The target is the methylated DNA–protein cysteine S-methyltransferase-related PWHR motif protein from Geotalea.

Target sequence: MKSPNNYSHIYSIVACIPNGRVATYGQIARLAGIPGGARLVGYALSVLADRSIPWHRVVNARGEISPRSGSVTAGDVQRLRLEEEGVQFDRQGRIVLSRYQWRQQHGARQIA

Starting antibody Fv, with heavy and light chains each numbered sequentially: VH: QVQLQESGPGLVKPSETLSLTCAVSGHSISKSDYLGWIRQPPGRGLEWIGSIIVRRRTSTNPSLKSRATISVDTSKNQFSLKLNSVTAADTAVYYCARFDVQLYAFAYWGQGTLVTVSS VL: DIQLTQSPSFLSASVGDRVTIICRASQGINHGLAWYQQKPGKAPKLLIYAADILQSGVPSRFSGSGSGTEFTLTISSLQPEDFATYYCQQSYDTLFTFGQGTKVEIK

Here is the predicted structure of the unmutated complex.
């Protein structure tokens, strides 16, 4: 499997999203040092081979599962995995990001 | 420890409705469960009938069109299959199964129940 | 519909043989494939999920490989208890489908 160097960095950041939390594609892009690269993050996850990476914890900026996440089954599984982790979806299929969005303050990209 | 057990009549007359229930033990059915029905005509292969995610999606094999209905009763910890207007071609062993979203597969199966369509 | 075609449909093998079963999908399904074993009178038993991950409690002589459109189930050294029918099944699309099955019989 051939992957650009940015993909391995993206995957390492996604691997840090805690159980029961979500991150947006834009958030992952900023943490990976590619602000504005949300679409690149989406593509990197669409070609992800390592199934231990919690791709299911990445959602769009509205807190929704992307309709382009590969297949309808993949979207169903993503939601069910998040629900097993205690993440709630509202009637419109959205996650309240203020409640569930991953907060990587001290350890992420700040002082270190 | 999750166990599934099919129940229902073993004989159904042509044109009538086949009705089966799957009792689940060792796990409480929640609105996020992914449950399915699969059948196997005698001497033949497995055929997926349909699946249900409670409150979200029911999917049915196009070959069964609108004849199949899957429903869930969480208070009884059961889910059911109704198949309308049966013919001899619907004679099969019927399995209920639970899809495991971590495994992306049907990991839990009932033992199966034979339903014969005959007058 | 995503069609799954298994080959061979039937094979005869001896204890100790290496057995290879192929499942081909009519379109790309990434890793959305499972393998089941079924013995007469019994329900199918999950062997391999996500194309290549061994289910808990399944002997290590079983392995899966492939992605996209071609998948392989391998039994490295066939044992007497492995004579059964094997099915692939895709869950990539919500309209799930099974392969037609491969019956493995003793030679």
């Amino acid at each position: 499997m051939k992957s650009p160097n940015n993909y391995s960095h993206i995957y390492s950041i996604v691997a840090c999203i805690p159980n029961g939390r979500v991150a947006t594609y834009g958030q992952i892009a900023r943490l990976a040092g590619i602000p504005g690269g949300a679409r690149l993050v989406g593509y990197a996850l669409s070609v992800l081979a390592d199934r231990s990476i919690p791709w299911h914890r990445v959602v769009n900026a509205r807190g929704e599962i992307s309709p382009r996440s590969g297949s309808v089954t993949a979207g169903d599984v993503q939601r069910l995995r998040l629900e097993e982790e205690g993440v709630q979806f509202d009637r419109q299929g959205r996650i309240v990001l203020s409640r569930y969005q991953w907060r990587q303050q001290h350890g992420a990209r700040q002082i270190a | 420890q999750v166990q599934l057990q099919e129940s229902g009549p073993g004989l159904v007359k042509p044109s009538e409705t086949l009705s089966l229930t799957c009792a689940v033990s060792g796990h409480s059915i929640s609105k996020s469960d992914y449950l399915g029905w699969i059948r196997q005509p005698p001497g033949r292969g497995l055929e997926w009938i349909g699946s249900i995610i409670v409150r979200r999606r029911t999917s049915t094999n196009p070959s069964l069109k609108s004849r199949a209905t899957i429903s869930v009763d969480t208070s009884k910890n059961q889910f059911s299959l109704k198949l309308n207007s049966v013919t001899a071609a619907d004679t099969a062993v019927y399995y209920c199964a639970r899809f495991d979203v971590q495994l992306y597969a049907f990991a839990y199966w009932g033992q199966g129940t034979l339903v014969t369509v005959s007058s | 519909d995503i069609q799954l075609t298994q080959s061979p449909s039937f094979l005869s093998a001896s204890v100790g043989d290496r057995v290879t079963i192929i499942c081909r999908a009519s379109q790309g399904i990434n890793h959305g494939l499972a393998w089941y074993q079924q013995k007469p009178g019994k329900a199918p038993k999950l062997l391999i999920y996500a194309a290549d991950i061994l289910q808990s409690g399944v002997p290590s002589r079983f392995s899966g490989s492939g992605s996209g459109t071609e998948f392989t189930l391998t039994i490295s050294s066939l044992q007497p208890e492995d004579f059964a029918t094997y099915y692939c099944q895709q869950s990539y699309d919500t309209l799930f489908t099974f392969g037609q099955g491969t019956k493995v019989e003793i030679k």

Every structure and every effect on binding described here is predicted by computation, not measured.

The first variant combines heavy Arg57Tyr, heavy Gln102Asp and light Ser91Asn. The original residues form, respectively, a salt bridge with target Asp76, a hydrogen bond to Glu84 while resting against Arg81, and a backbone hydrogen bond to Thr73. Predicted affinity decreases sharply, so the starting design remains the current lead. No reliable pose emerges, but removing a positive charge and adding a negative one plausibly suits this acid-bearing helix poorly.

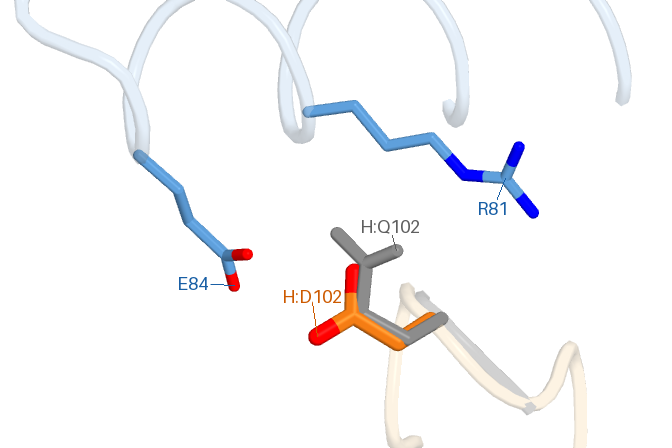
Heavy Gln102Asp overlaid on the lead's pose near target Arg81 and Glu84, with the old side chain gray, the new one orange and target residues blue. Throughout, dashed lines are the polar contacts of just the one model drawn; some don't hold up in repeat predictions, and the text doesn't count them.

Next come heavy Tyr34Glu, light His31Gln and light Ile53Glu. The tyrosine lies against target Leu80, the histidine hydrogen-bonds to Arg51, and the isoleucine grazes that arginine. The calculation strongly disfavors the set and cannot place it confidently. A charge beside hydrophobic Leu80 is one possible cost.

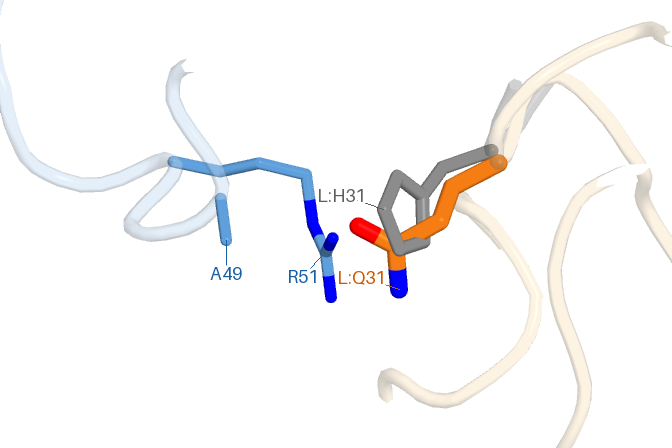
Light His31Gln overlaid on the lead's pose, with target Ala49 and Arg51.

Heavy Tyr34His and Val101Tyr, with light Phe96Asn, alter residues that touch target Leu80, both Leu80 and Arg81, and faintly Thr73, respectively. This variant comes out far behind in the prediction. Its pose is uncertain, though tyrosine may crowd the helix while asparagine gives up nonpolar surface.

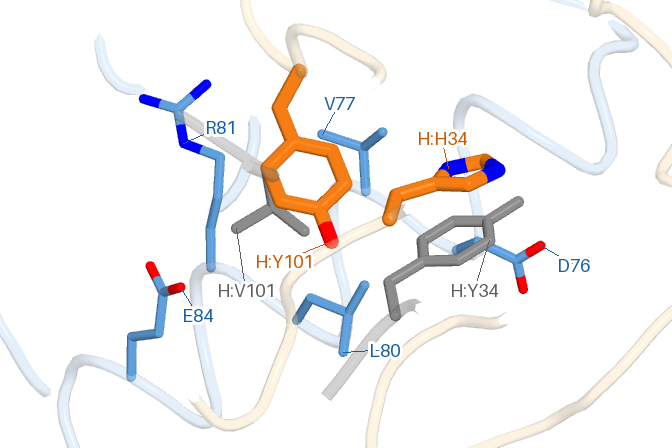
Heavy Val101Tyr and Tyr34His, with target Asp76, Val77, Leu80, Arg81 and Glu84.

Heavy Phe99Thr changes a ring that brushes target Val77, while light Asp52Ser changes a salt-bridge partner of target Arg51. Predicted affinity falls steeply. With no dependable pose, the cost of the lost ring cannot be separated from that of the lost charge.

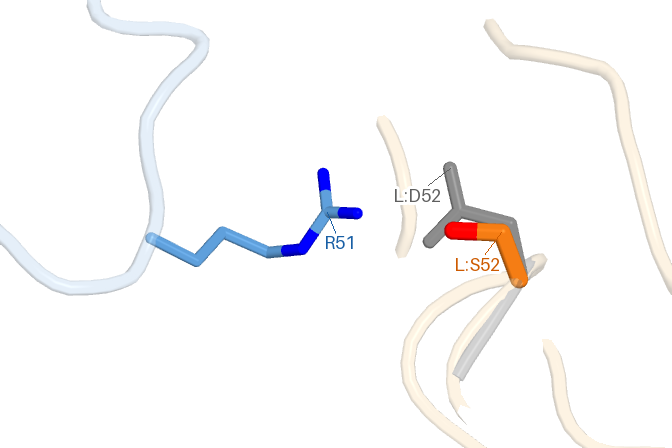
Light Asp52Ser overlaid on the lead's pose, with target Arg51.

Heavy Val101Ser is paired with light Tyr92Asn. The valine sits against target Leu80 and Arg81; the tyrosine covers Ser71 and hydrogen-bonds through its backbone to Ser71 and Thr73. The pair is disfavored by the calculation. The backbone bonds survive, but packing against Arg81 and Ser71 disappears, suggesting that side-chain surface matters at one or both sites.

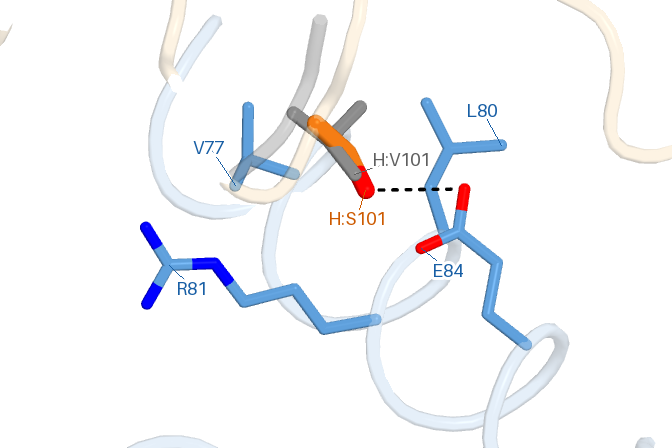
Heavy Val101Ser, with target Val77, Leu80, Arg81 and Glu84.

Another variant carries heavy Ile53Phe, Gln102Ile and Tyr104Val, plus light His31Tyr. In order, the old residues contact target Asp76 and Leu80; Arg81 and Glu84; Thr73, Ala74 and Val77; and Arg51. It lands well behind the current lead in the prediction, leaving no trustworthy contacts to explain why.

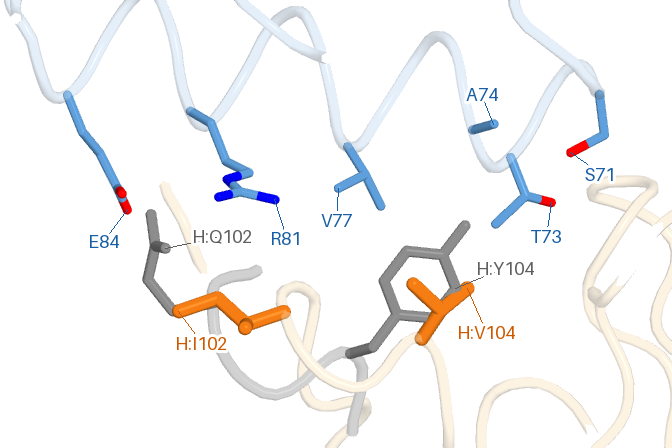
Heavy Tyr104Val and Gln102Ile, with target Thr73, Ala74, Val77, Arg81 and Glu84.

Heavy Tyr104Phe arrives with light Asp93Leu and Phe96Leu. The tyrosine touches target Thr73 and Val77 and hydrogen-bonds to the Ala74 backbone. The aspartate's backbone bonds to Thr73, which the phenylalanine skims. Predicted affinity decreases greatly. The complex is too uncertain to single out a cause.

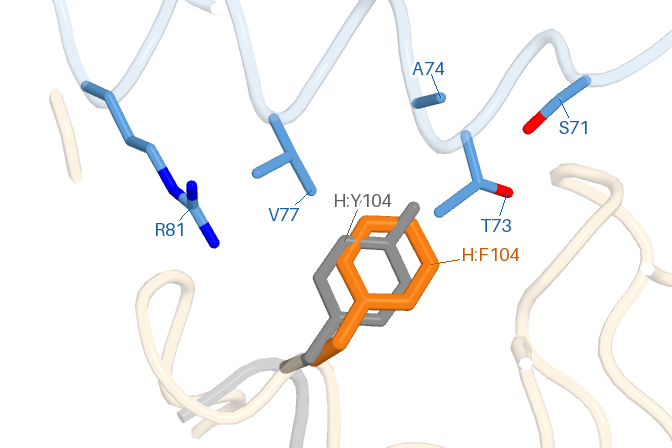
Heavy Tyr104Phe, with target Ser71, Thr73, Ala74, Val77 and Arg81.

Heavy Val101Leu, heavy Tyr104Ile and light Asp93Ser revisit the valine on target Leu80 and Arg81, the tyrosine on Thr73, Ala74 and Val77, and the aspartate bonded to Thr73. The variant comes out ahead in the prediction and becomes the current lead. Leucine now spans target Val77, Leu80 and Arg81, isoleucine stays on Val77, and serine keeps the backbone bond. Heavy Phe99 and light Phe96 settle against target Thr73. Hydrogen bonds to target Ala74, Arg81 and Glu84 are lost, so a better nonpolar fit probably outweighs them.

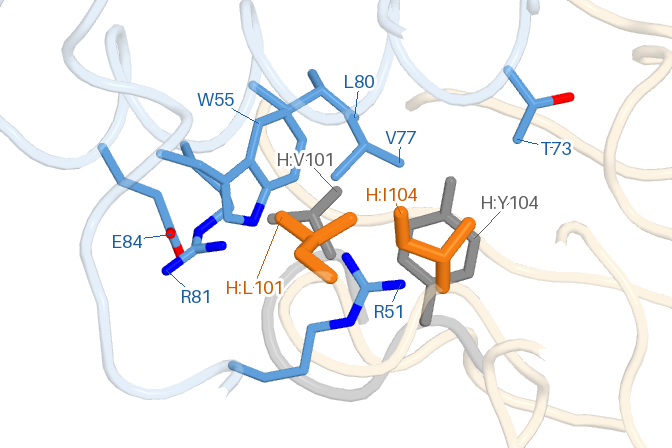
Heavy Val101Leu and Tyr104Ile, with target Trp55, Thr73, Val77, Leu80 and Arg81.

The light chain then receives Tyr49Ser, Tyr92Lys and Phe96Leu. These rings lie, respectively, against target Arg51, the Gly70–Ser71 stretch, and Thr73. The combination is heavily disfavored by the calculation. Lysine preserves the loop contacts, but serine loses touch with the target and leucine scarcely reaches Thr73. Lost aromatic packing at those two sites is the likely cost.

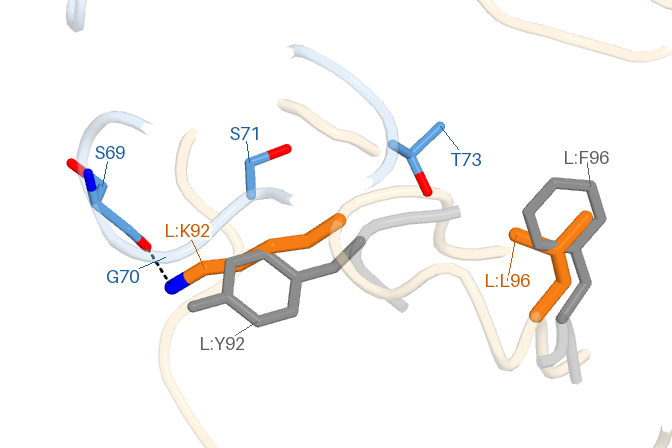
Light Tyr92Lys and Phe96Leu, with target Ser69, Gly70, Ser71 and Thr73.

Heavy Ser32Tyr, heavy Ser59Tyr and light Ile53Ser follow. The first serine touches target Glu84, the second has no stable partner, and the isoleucine grazes Ala49 and Arg51. Predicted affinity increases, and all three replacements are kept. Heavy Tyr32 covers target Glu83 and Glu84, heavy Tyr59 hydrogen-bonds to Asp76, and light Ser53 bonds to the Ala49 backbone. The longer reach and new bonds may together offset heavy Arg57 losing its salt bridge and heavy Tyr34 easing away from target Leu80.

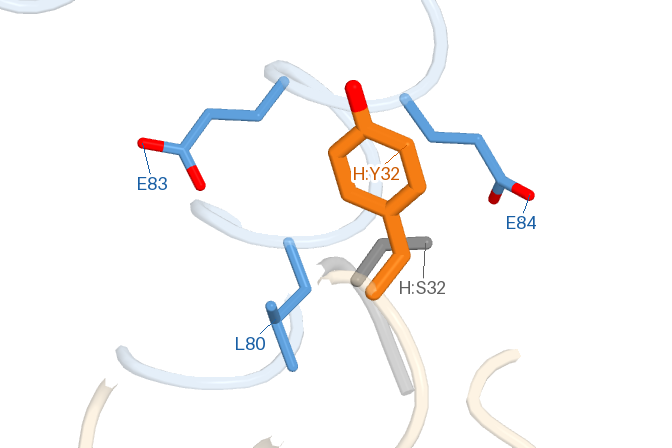
Heavy Ser32Tyr, with target Leu80, Glu83 and Glu84.

The next variant joins heavy Tyr34Asn, Ile53Gly and Leu101Gln to light Thr94Val. The heavy residues all border target Leu80, the tyrosine only loosely, while the threonine touches Val72 and bonds through its backbone to Thr73. The prediction puts it far behind the current lead. No pose is convincing; stripping hydrophobic cover from Leu80 is a reasonable suspect.

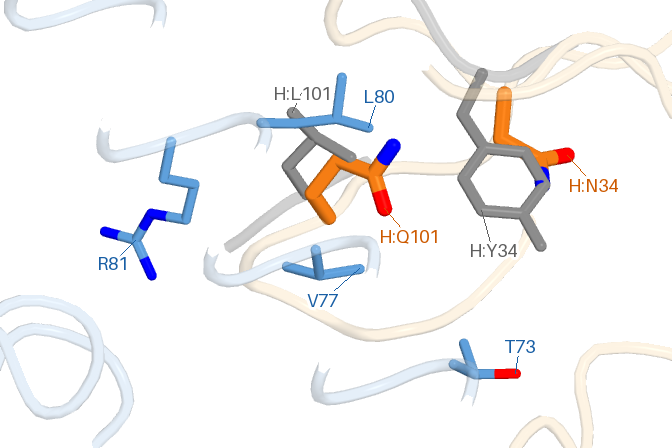
Heavy Leu101Gln and Tyr34Asn overlaid on the lead's pose, with target Thr73, Val77, Leu80 and Arg81.

Heavy Arg57Lys and Gln102Ile are tried with light Asp52Ser and Thr94Ser. By now the arginine and aspartate lack steady partners, the glutamine contacts target Arg51 and Arg81, and the threonine contacts Val72 and Thr73. The calculation favors this variant, making it the current lead. Heavy Lys57 restores the salt bridge to target Asp76, heavy Ile102 makes a backbone bond to Arg51, and light Ser94 retains the threonine's contacts. The restored bridge may help, though it is not tested alone. Light Asp52Ser, earlier part of a losing pair, now has no bridge to break.

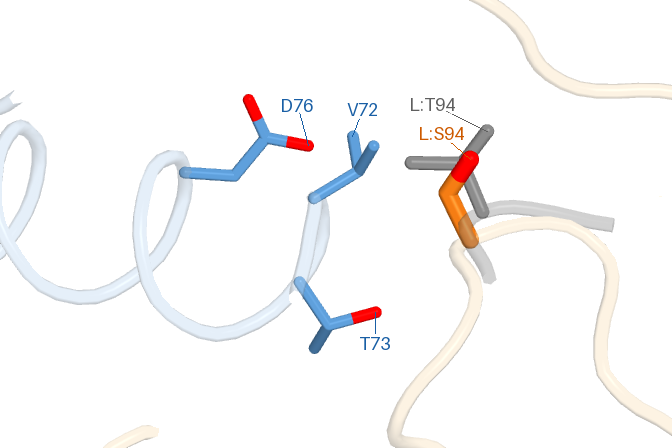
Light Thr94Ser, with target Val72, Thr73 and Asp76.

Light His31Asn and Gly32Asp change neighbors in CDR-L1, where the histidine now rests on target Val47 and the glycine makes no lasting contact. Predicted affinity rises, and both are carried forward. Asparagine hydrogen-bonds to target Arg51 and the Leu48 backbone, while aspartate forms salt bridges with Arg51 and Arg68. Light Ala50 also closes onto target Ala49 and Arg51. Matching this basic patch with polar and acidic groups probably explains the gain.

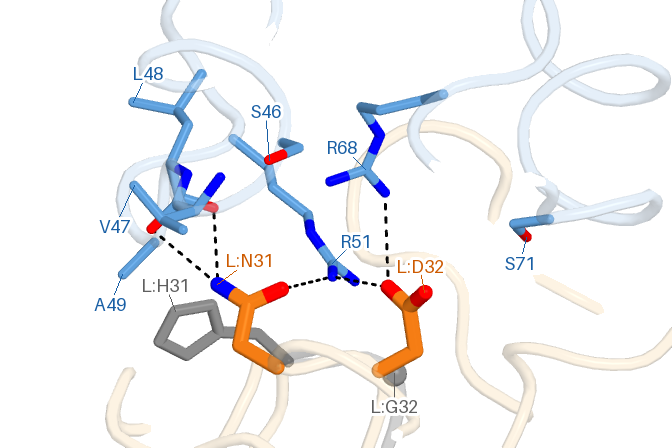
Light His31Asn and Gly32Asp, with target Val47, Leu48, Ala49, Arg51 and Arg68.

Heavy Tyr32Lys, heavy Tyr34His and light Tyr92Ser exchange three tyrosines. The first covers target Glu83 and Glu84, the second skims Thr73 and Leu80, and the third lies along Ser69–Ser71. The variant comes out behind in the prediction. Lysine touches only Glu84, without a salt bridge, histidine has no steady partner, and serine makes only backbone bonds. The broad rings seem to offer packing that these polar substitutes cannot match.

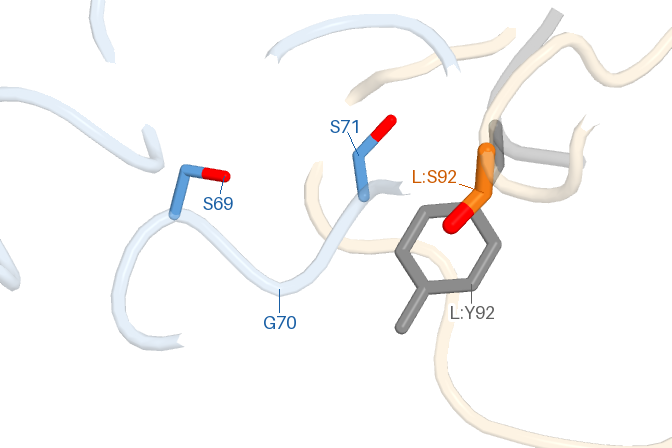
Light Tyr92Ser, with target Ser69, Gly70 and Ser71.

Heavy Tyr32His and light Asn30Ile replace the ring on target Glu83 and Glu84 and an asparagine that brushes Ser46, Arg68 and Ser69. Predicted affinity is essentially unchanged, so the current lead stays. Histidine keeps both glutamate contacts and isoleucine meets Ser69, suggesting that a smaller ring can serve here, although opposing effects could cancel.

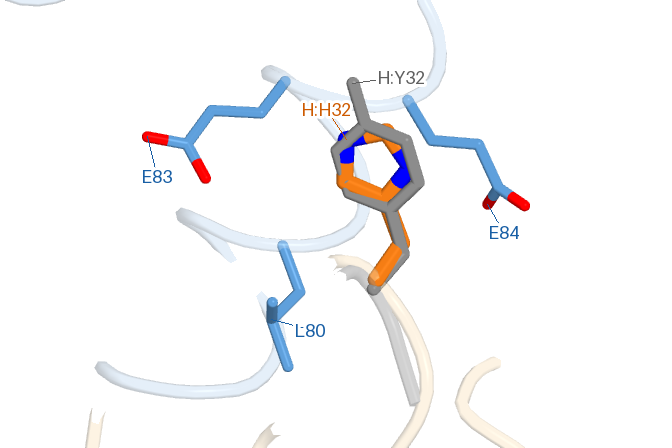
Heavy Tyr32His, with target Leu80, Glu83 and Glu84.

The best design overall is the lead completed by light His31Asn and Gly32Asp. It also carries heavy Ser32Tyr, Arg57Lys, Ser59Tyr, Val101Leu, Gln102Ile and Tyr104Ile, and light Asp52Ser, Ile53Ser, Asp93Ser and Thr94Ser. It is far ahead of the start in the prediction, with a confidently modelled interface.

Final sequence: VH: QVQLQESGPGLVKPSETLSLTCAVSGHSISKYDYLGWIRQPPGRGLEWIGSIIVRRKTYTNPSLKSRATISVDTSKNQFSLKLNSVTAADTAVYYCARFDLILIAFAYWGQGTLVTVSS VL: DIQLTQSPSFLSASVGDRVTIICRASQGINNDLAWYQQKPGKAPKLLIYAASSLQSGVPSRFSGSGSGTEFTLTISSLQPEDFATYYCQQSYSSLFTFGQGTKVEIK

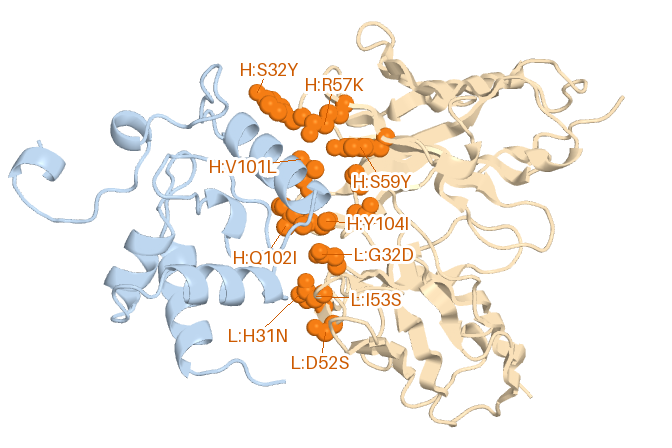
The final complex, with the target pale blue, the binder pale orange and side chains that differ from the start as orange spheres.

For this target, the predictions favor a hydrophobic center with matched charges around it, although the evidence comes from grouped replacements. Aliphatic side chains at heavy 53, 101 and 104 cover the helix around target Val77 and Leu80. Beside them, heavy Lys57 and Tyr59 engage target Asp76, and a ring at heavy 32 lies over Glu83 and Glu84. Target Thr73 is held by phenylalanines at heavy 99 and light 96 and by the backbone of light 91, 93 and 94, where serines suffice. Light Tyr92 covers the target's Ser69–Ser71 loop, while light Asn31, Asp32 and Ser53 supply polar and acidic partners for the region around target Arg51 and Arg68.

The calculation disfavors combinations that put a polar residue or tyrosine at heavy 101, shrink either phenylalanine, replace heavy Tyr34 or light Tyr92, or bring acidic side chains near target Leu80 and Glu84.